# Mutating a nanobody against an Actinoplanes RidA family protein

Target, a RidA family protein from Actinoplanes: MIEKFNPATVHEPPGYSHVTISSAGRLAHLAGQCPLDLDGKVVGEPGDFDAQTDQVIANCLAVLAAAGAEPGDVVRSVIYVVSSETAVLASVWDRLNASPLAPAFGTASTLLGVAALGFGGQLVEIDLTAALA

Starting nanobody, numbered sequentially along the chain: QVQLQESGGGLVQAGGSLRLSCKASGILLSKSFVTWYRQAPGKERELVALITVSGITITVDSVKGRFTISRDNVQNTVYLEMNNLKPEDTAVYYCNAVPTSTGDSYWGQGTQVTVSS

Predicted structure:
């Protein structure tokens, strides 16, 4: 059981929830998912936020499924984007919310711009926690 | 007006093959996340395969190596090629499309796949 709510005394969040509460006895803590293909190579041309976002979506779905979870089981998400431009952050957010991973971002979520991520040329990374039945 | 039409379902013996089609009007599947879901009687709908806007594909472990998702941008159609079908693949298969420009979710009416033993 996952409970999501937004207290009336705090602003209405654009698509996420202020609070997610789970009663799960088990949690799946995913490592930050990077836009790497099976050969460990960052996908797309340099600067290609769209290709990298798509690859991170695919990797998150695969790792969630391997853990026995679905996007709706996610209780916490953190989205890292290599950019200082809020328009770029918004574009990544919108693309994530158009994908099958979208239920993961209706939870307690953090979206932030960062100076760099761990792999050369990496632009996007997503950290998820899921509640298991 | 947006419409998604699934076709290609039917009755097939175990080990057989089917190809499902999801043809769209009113949106471009080349600019959409397109997902095949299935729902067996008494079970929740589950993701089977995804093709992303950039063309990255994923299939779930239970169908990996047997099912392939693909897209024909000229015909505005996404396919699910299903080989080596098993009775546990019996379900209604649904096409879902979400254009990245709007985020609006569209569903077809589903096509029945029945795999006899």
């Amino acid at each position: 059981m996952i409970e999501k709510f937004n207290p009336a005394t705090v602003h209405e969040p654009p698509g996420y929830s202020h609070v997610t509460i789970s009663s799960a006895g088990r949690l799946a803590h995913l490592a930050g998912q990077c836009p790497l293909d099976l050969d460990g190579k960052v996908v797309g041309e340099p600067g290609d936020f769209d290709a990298q976002t798509d690859q991170v979506i695919a990797n998150c779905l695969a790792v969630l499924a391997a853990a026995g979870a679905e996007p709706g089981d996610v209780v916490r998400s953190v989205i890292y984007v290599v950019s200082s431009e809020t328009a770029v952050l918004a574009s990544v957010w919108d693309r994530l919310n158009a994908s099958p991973l979208a239920p993961a971002f209706g939870t307690a979520s953090t979206l932030l711009g960062v100076a760099a991520l761990g792999f050369g040329g990496q632009l996007v990374e997503i950290d998820l926690t899921a509640a298991l039945a | 007006q947006v419409q998604l039409q699934e076709s290609g379902g039917g009755l097939v013996q175990a080990g057989g093959s089917l190809r499902l089609s999801c043809k769209a009007s009113g949106i471009l599947l080349s600019k959409s996340f397109v997902t095949w879901y299935r729902q067996a009687p008494g079970k929740e709908r589950e993701l089977v395969a995804l093709i992303t806007v950039s063309g990255i594909t994923i299939t779930v472990d239970s169908v990996k190596g047997r099912f392939t998702i693909s897209r024909d941008n000229v015909q505005n159609t996404v396919y699910l090629e299903m080989n080596n079908l098993k009775p546990e693949d019996t379900a209604v298969y649904y096409c879902n499309a979400v254009p990245t420009s709007t985020g609006d979710s569209y569903w077809g009416q589903g096509t029945q796949v029945t795999v006899s033993s």

All structures and binding outcomes here are model predictions, so experiments might show something different.

## Candidate 1: F33R

Problem: Hypothetically, would F33R make this binder worse at binding the target or better?

Solution: Far worse, by prediction. The binder's Phe33, in CDR1, packs against target Asp54, Ile57, Arg95, Ala98, Ser99 and Pro100. With arginine, no reliable binding pose emerges. A flexible, charged side chain probably replaces the ring poorly, especially beside target Arg95. The starting design remains the reference.

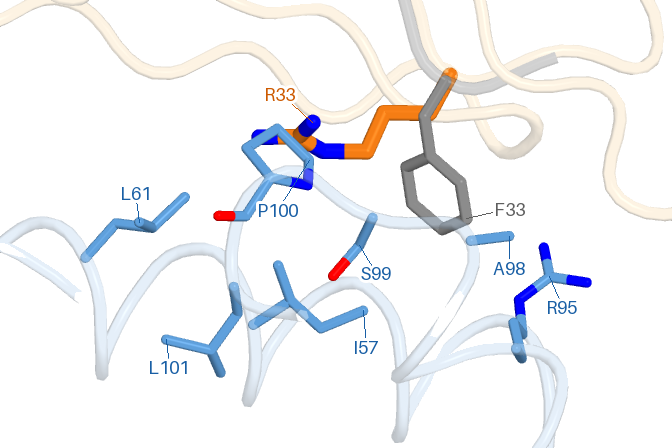
F33R laid onto the reference pose, with the old side chain gray, the new one orange and target residues, including Ile57, Arg95 and Pro100, blue. Dashes in these pictures mark polar contacts in a single prediction; the discussion ignores those that don't recur across predictions.

## Candidate 2: I58Y

Problem: Does I58Y compromise recognition of the target?

Solution: No, predicted recognition improves. In CDR2, the binder's Ile58 contacts Ala58, Leu61 and Ala62 on a target helix. Tyrosine packs against the latter two and adds a hydrogen bond to the Leu61 backbone. Its reach and hydroxyl may explain the gain, which comes although binder Thr35 loses contact with target Pro100. This candidate becomes the reference.

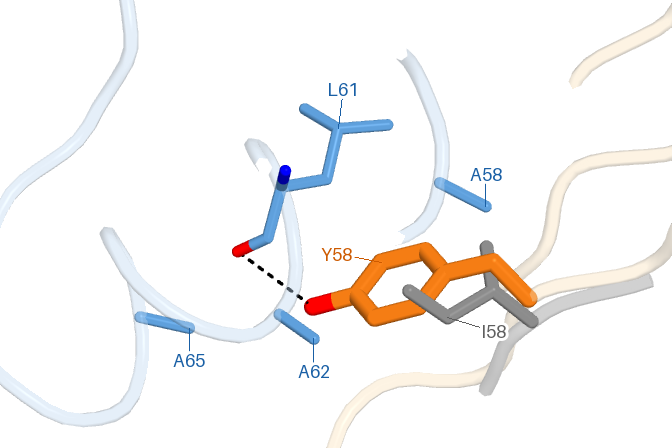
I58Y beside target Ala58, Leu61, Ala62 and Ala65.

## Candidate 3: I56V and T100L

Problem: Assess whether I56V with T100L damages binding to the target.

Solution: It doesn't; predicted binding improves. In CDR2, valine keeps isoleucine's contacts with target Asp54 and Gln55. In CDR3, threonine only grazes target Arg95 and Ala98, whereas leucine packs against Arg95, perhaps along its aliphatic stem. Neither mutation is tested alone, so neither can take the credit. Both join the reference.

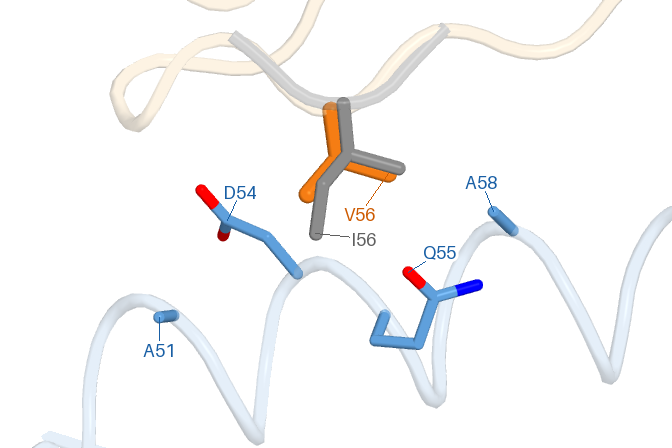
I56V beside target Ala51, Asp54, Gln55 and Ala58.

## Candidate 4: Y58I

Problem: How would Y58I change the binder's engagement with the target?

Solution: It greatly weakens predicted engagement. The restored isoleucine still touches target Ala58 and Leu61, but loses tyrosine's contact with Ala62 and its backbone hydrogen bond. Binder Val53 gains packing against target Arg95, apparently too little to compensate. The reference keeps Tyr58.

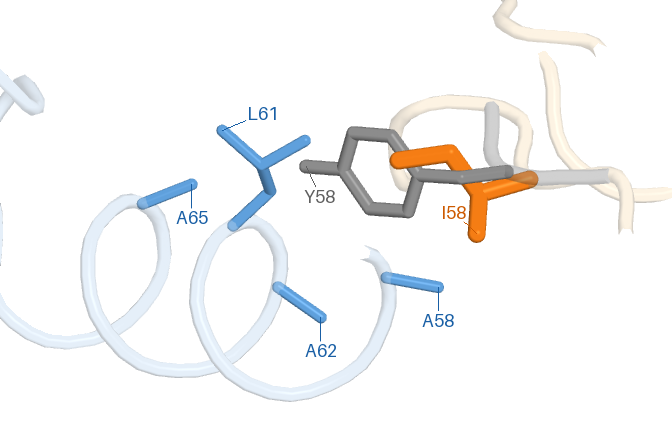
Y58I beside target Ala58, Leu61 and Ala62.

## Candidate 5: L50R

Problem: Before I put L50R on the order sheet, tell me: does it hurt binding to the target?

Solution: Yes, predicted binding suffers badly. The binder's Leu50, in CDR2, rests against Pro100 in a target loop, and the arginine variant cannot be placed with confidence. Proline's nonpolar ring probably offers nothing to offset the cost of burying a charge. The reference stands.

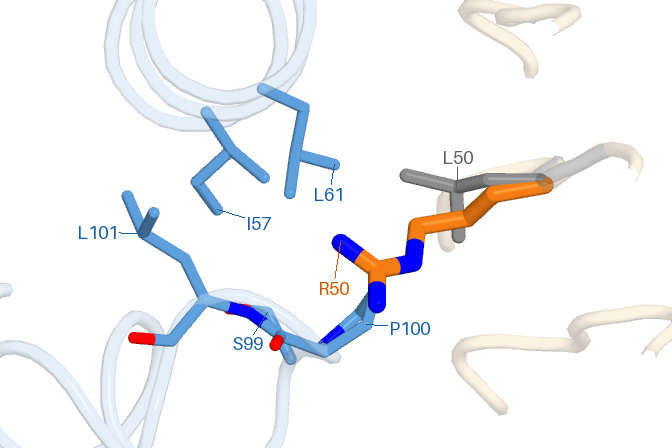
L50R laid onto the reference pose, near target Ile57, Leu61 and Pro100.

## Candidate 6: Y58A

Problem: Would Y58A, hypothetically, make binding worse or better?

Solution: Much worse, in the model. Tyrosine packs against target Ala58, Leu61 and Ala62 and bonds to the Leu61 backbone, while alanine merely brushes Ala58. A methyl group seems too short to cover this stretch of helix. The reference is unchanged.

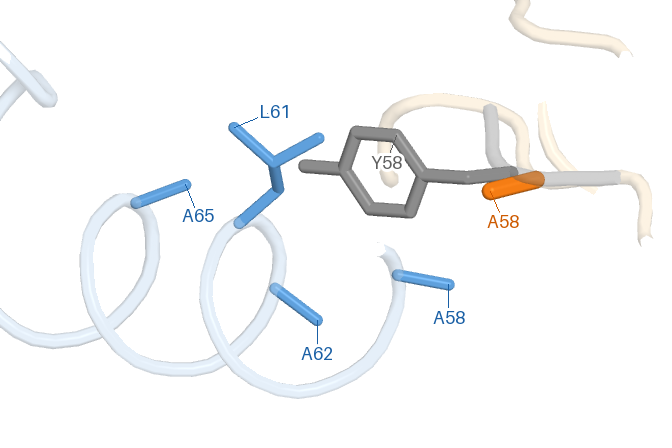
Y58A beside target Ala58, Leu61 and Ala62.

## Candidate 7: L50E

Problem: Does L50E compromise recognition of the target?

Solution: Yes, predicted recognition is severely compromised. Leucine packs against target Pro100, but glutamate yields no trustworthy pose. Both charges fare badly here, which suggests that this contact needs a nonpolar partner. The reference keeps Leu50.

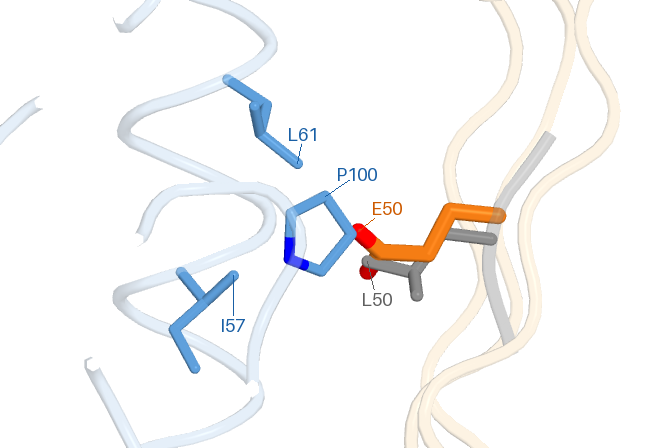
L50E with target Ile57, Leu61 and Pro100.

## Candidate 8: S54D

Problem: Assess whether S54D damages binding to the target.

Solution: It does; computed binding suffers greatly. The binder's Ser54, in CDR2, makes backbone and side-chain hydrogen bonds with target Asp54. Aspartate keeps only the backbone bond. It packs against target Ala51 and Asp54, but brings negative charge close to target Asp48 and Asp54. Repulsion and the lost bond are likely causes, and the reference keeps serine.

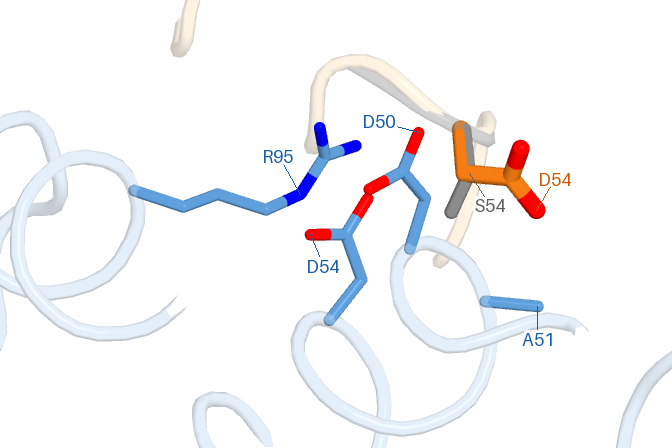
S54D beside target Asp50, Ala51, Asp54 and Arg95.

## Candidate 9: F33M

Problem: How would F33M change the binder's engagement with the target?

Solution: It sharply weakens predicted engagement, leaving no dependable pose. Methionine is hydrophobic, but lacks the flat ring that sits among target Ile57, Arg95, Pro100 and their neighbours. Nonpolar character alone therefore seems insufficient. The reference keeps Phe33.

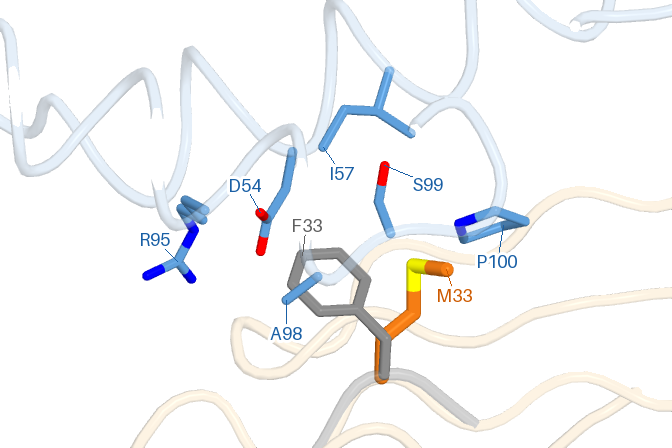
F33M laid onto the reference pose, near target Ile57, Arg95 and Pro100.

## Candidate 10: V53P

Problem: Before V53P goes on the order sheet, does it hurt binding to the target?

Solution: No, it is actually predicted to help. The reference's Val53, in CDR2, only skims target Asp54 and Arg95, while proline settles against Arg95. Proline also restricts the backbone and may steady the neighbouring binder residues that bond to target Asp54. This candidate becomes the reference.

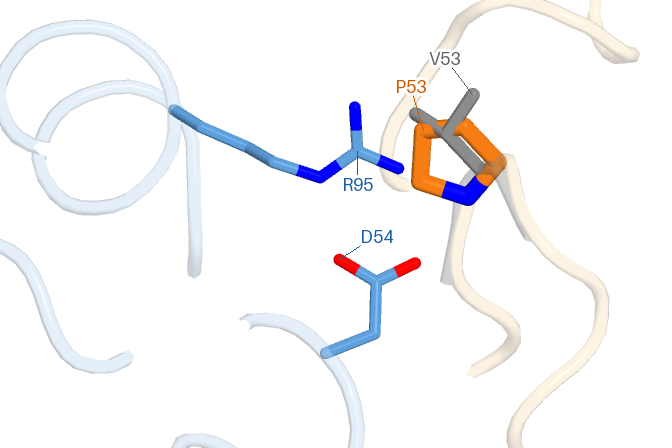
V53P beside target Asp54 and Arg95.

## Candidate 11: L50I and S54K

Problem: Hypothetically, would L50I with S54K make binding worse or better?

Solution: Far worse, by prediction. Isoleucine keeps leucine's contact with target Pro100 and adds Leu61. Lysine forms a salt bridge with target Asp48, packs against Asp50, Ala51 and Asp54, and retains the backbone bond. However, serine's side-chain bond to target Asp54 disappears, and binder Leu47, in the framework, loses contact with target Pro100. These losses may outweigh the gains, though neither mutation can be singled out. The reference takes neither.

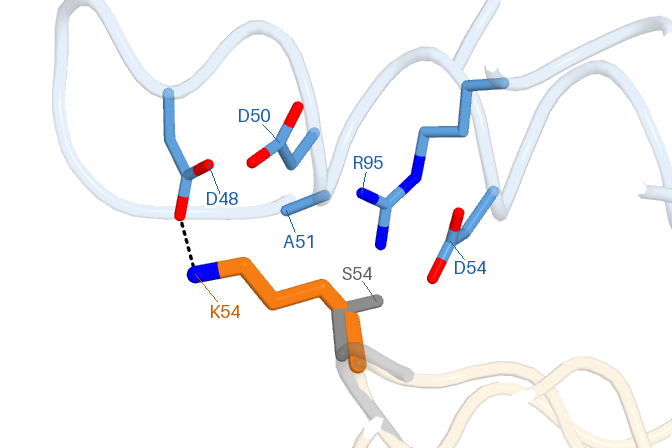
S54K beside target Asp48, Asp50, Ala51 and Asp54.

## Candidate 12: F33L

Problem: Does F33L compromise recognition of the target?

Solution: Yes, modelled recognition is badly compromised, and no convincing pose is found. Leucine is smaller and lacks a flat face, so it probably cannot span from target Asp54 and Ile57 to Ser99 and Pro100 as phenylalanine does. The reference stands.

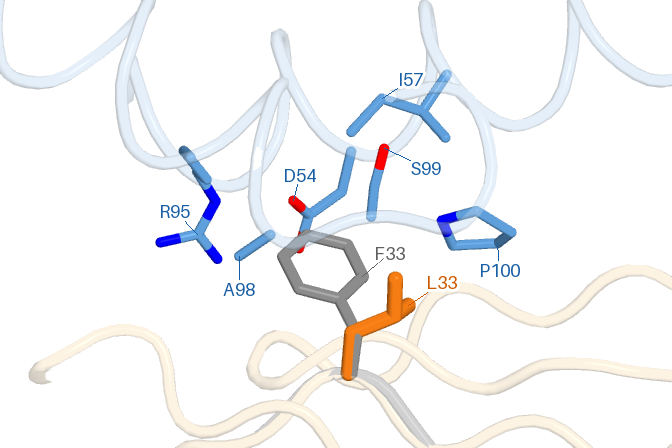
F33L laid onto the reference pose, near target Asp54, Ile57, Ser99 and Pro100.

## Candidate 13: S54T

Problem: Assess whether S54T damages binding to the target.

Solution: It doesn't; predicted binding is about the same. Threonine preserves both of serine's hydrogen bonds with target Asp54, consistent with the hydroxyl being what matters. Its added packing against target Asp50, Ala51 and Asp54 brings no clear benefit, so the reference keeps serine.

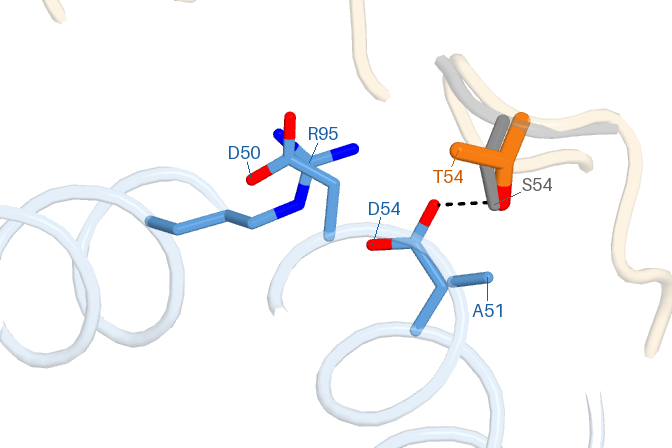
S54T beside target Asp50, Ala51 and Asp54.

## Candidate 14: Y58V and V98F

Problem: How would Y58V with V98F change the binder's engagement with the target?

Solution: The pair greatly weakens predicted engagement. Binder Tyr58 covers target Ala58, Leu61 and Ala62, whereas valine reaches only the first. In CDR3, binder Val98 touches target Ala98, and phenylalanine adds Asn97 and Ser99. In the binder's framework, Glu44 comes near the like-charged target Glu70, and Leu47 loses contact with target Pro100. Earlier candidates make losing tyrosine a plausible cause, but the effect of V98F alone is unknown. Neither mutation enters the reference.

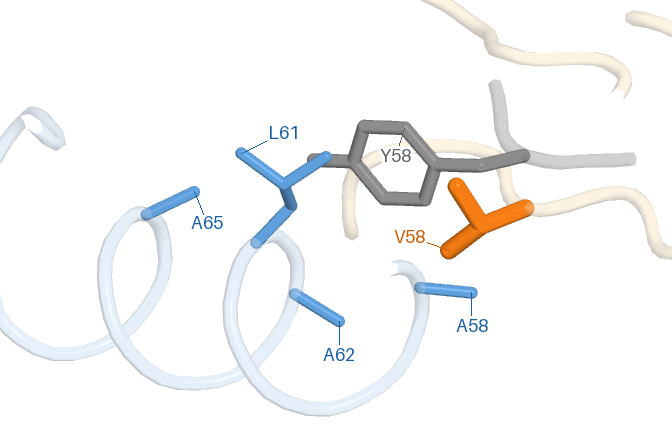
Y58V beside target Ala58, Leu61 and Ala62.

## Candidate 15: F33M

Problem: Before I order F33M on the reference that now carries Pro53, tell me: does it hurt binding?

Solution: Yes, predicted binding suffers heavily again. This time a pose emerges, but it is shifted. Of phenylalanine's target contacts, methionine keeps only Ser99, and binder Pro53 no longer packs against target Arg95. The ring may thus help position the whole binder. The reference is unchanged.

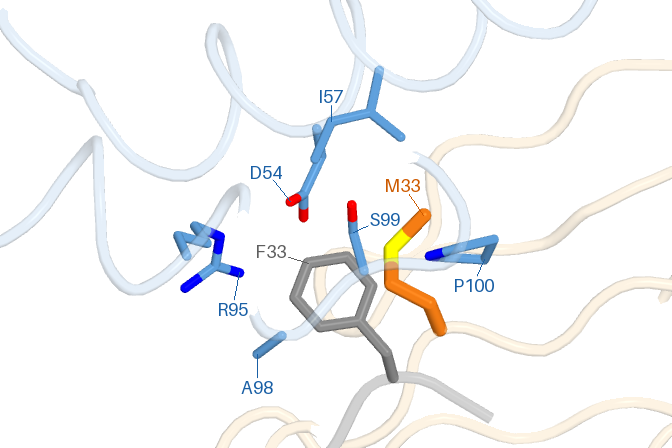
F33M with target Ile57, Arg95, Ser99 and Pro100.

## The final design: V53P, I56V, I58Y and T100L

Candidate 10 is the best overall. It is predicted to bind far better than the starting nanobody, with a confidently modelled interface.

Final sequence: QVQLQESGGGLVQAGGSLRLSCKASGILLSKSFVTWYRQAPGKERELVALITPSGVTYTVDSVKGRFTISRDNVQNTVYLEMNNLKPEDTAVYYCNAVPLSTGDSYWGQGTQVTVSS

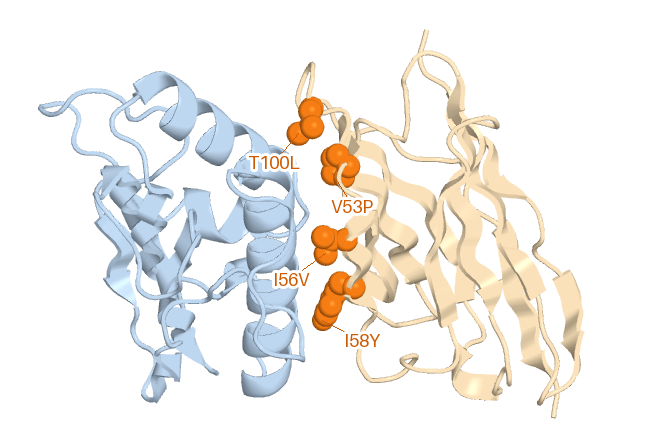
The final complex, with the target pale blue, the binder pale orange and the side chains changed by V53P, I56V, I58Y and T100L as orange spheres.

## What this target wants from a binder

The predictions favor phenylalanine at binder position 33, where it contacts both helical and loop residues of the target. They also favor tyrosine at binder position 58, lying along target Ala58, Leu61 and Ala62. Its backbone hydrogen bond is absent from the final model, so broad packing may be its more dependable contribution.

Target Pro100 is served by nonpolar side chains, including binder Leu47 and Leu50. Target Asp54 appears to prefer small hydroxyl donors: binder Thr52, and serine or threonine at binder position 54. Proline is favored at binder position 53, against target Arg95, while binder Val56 and Leu100 are supported only as a pair.

On the binder, the predictions argue against arginine, methionine or leucine at 33, smaller side chains at 58, and a charge at 50. They also disfavor aspartate at 54, and lysine there when combined with L50I, despite the new salt bridge.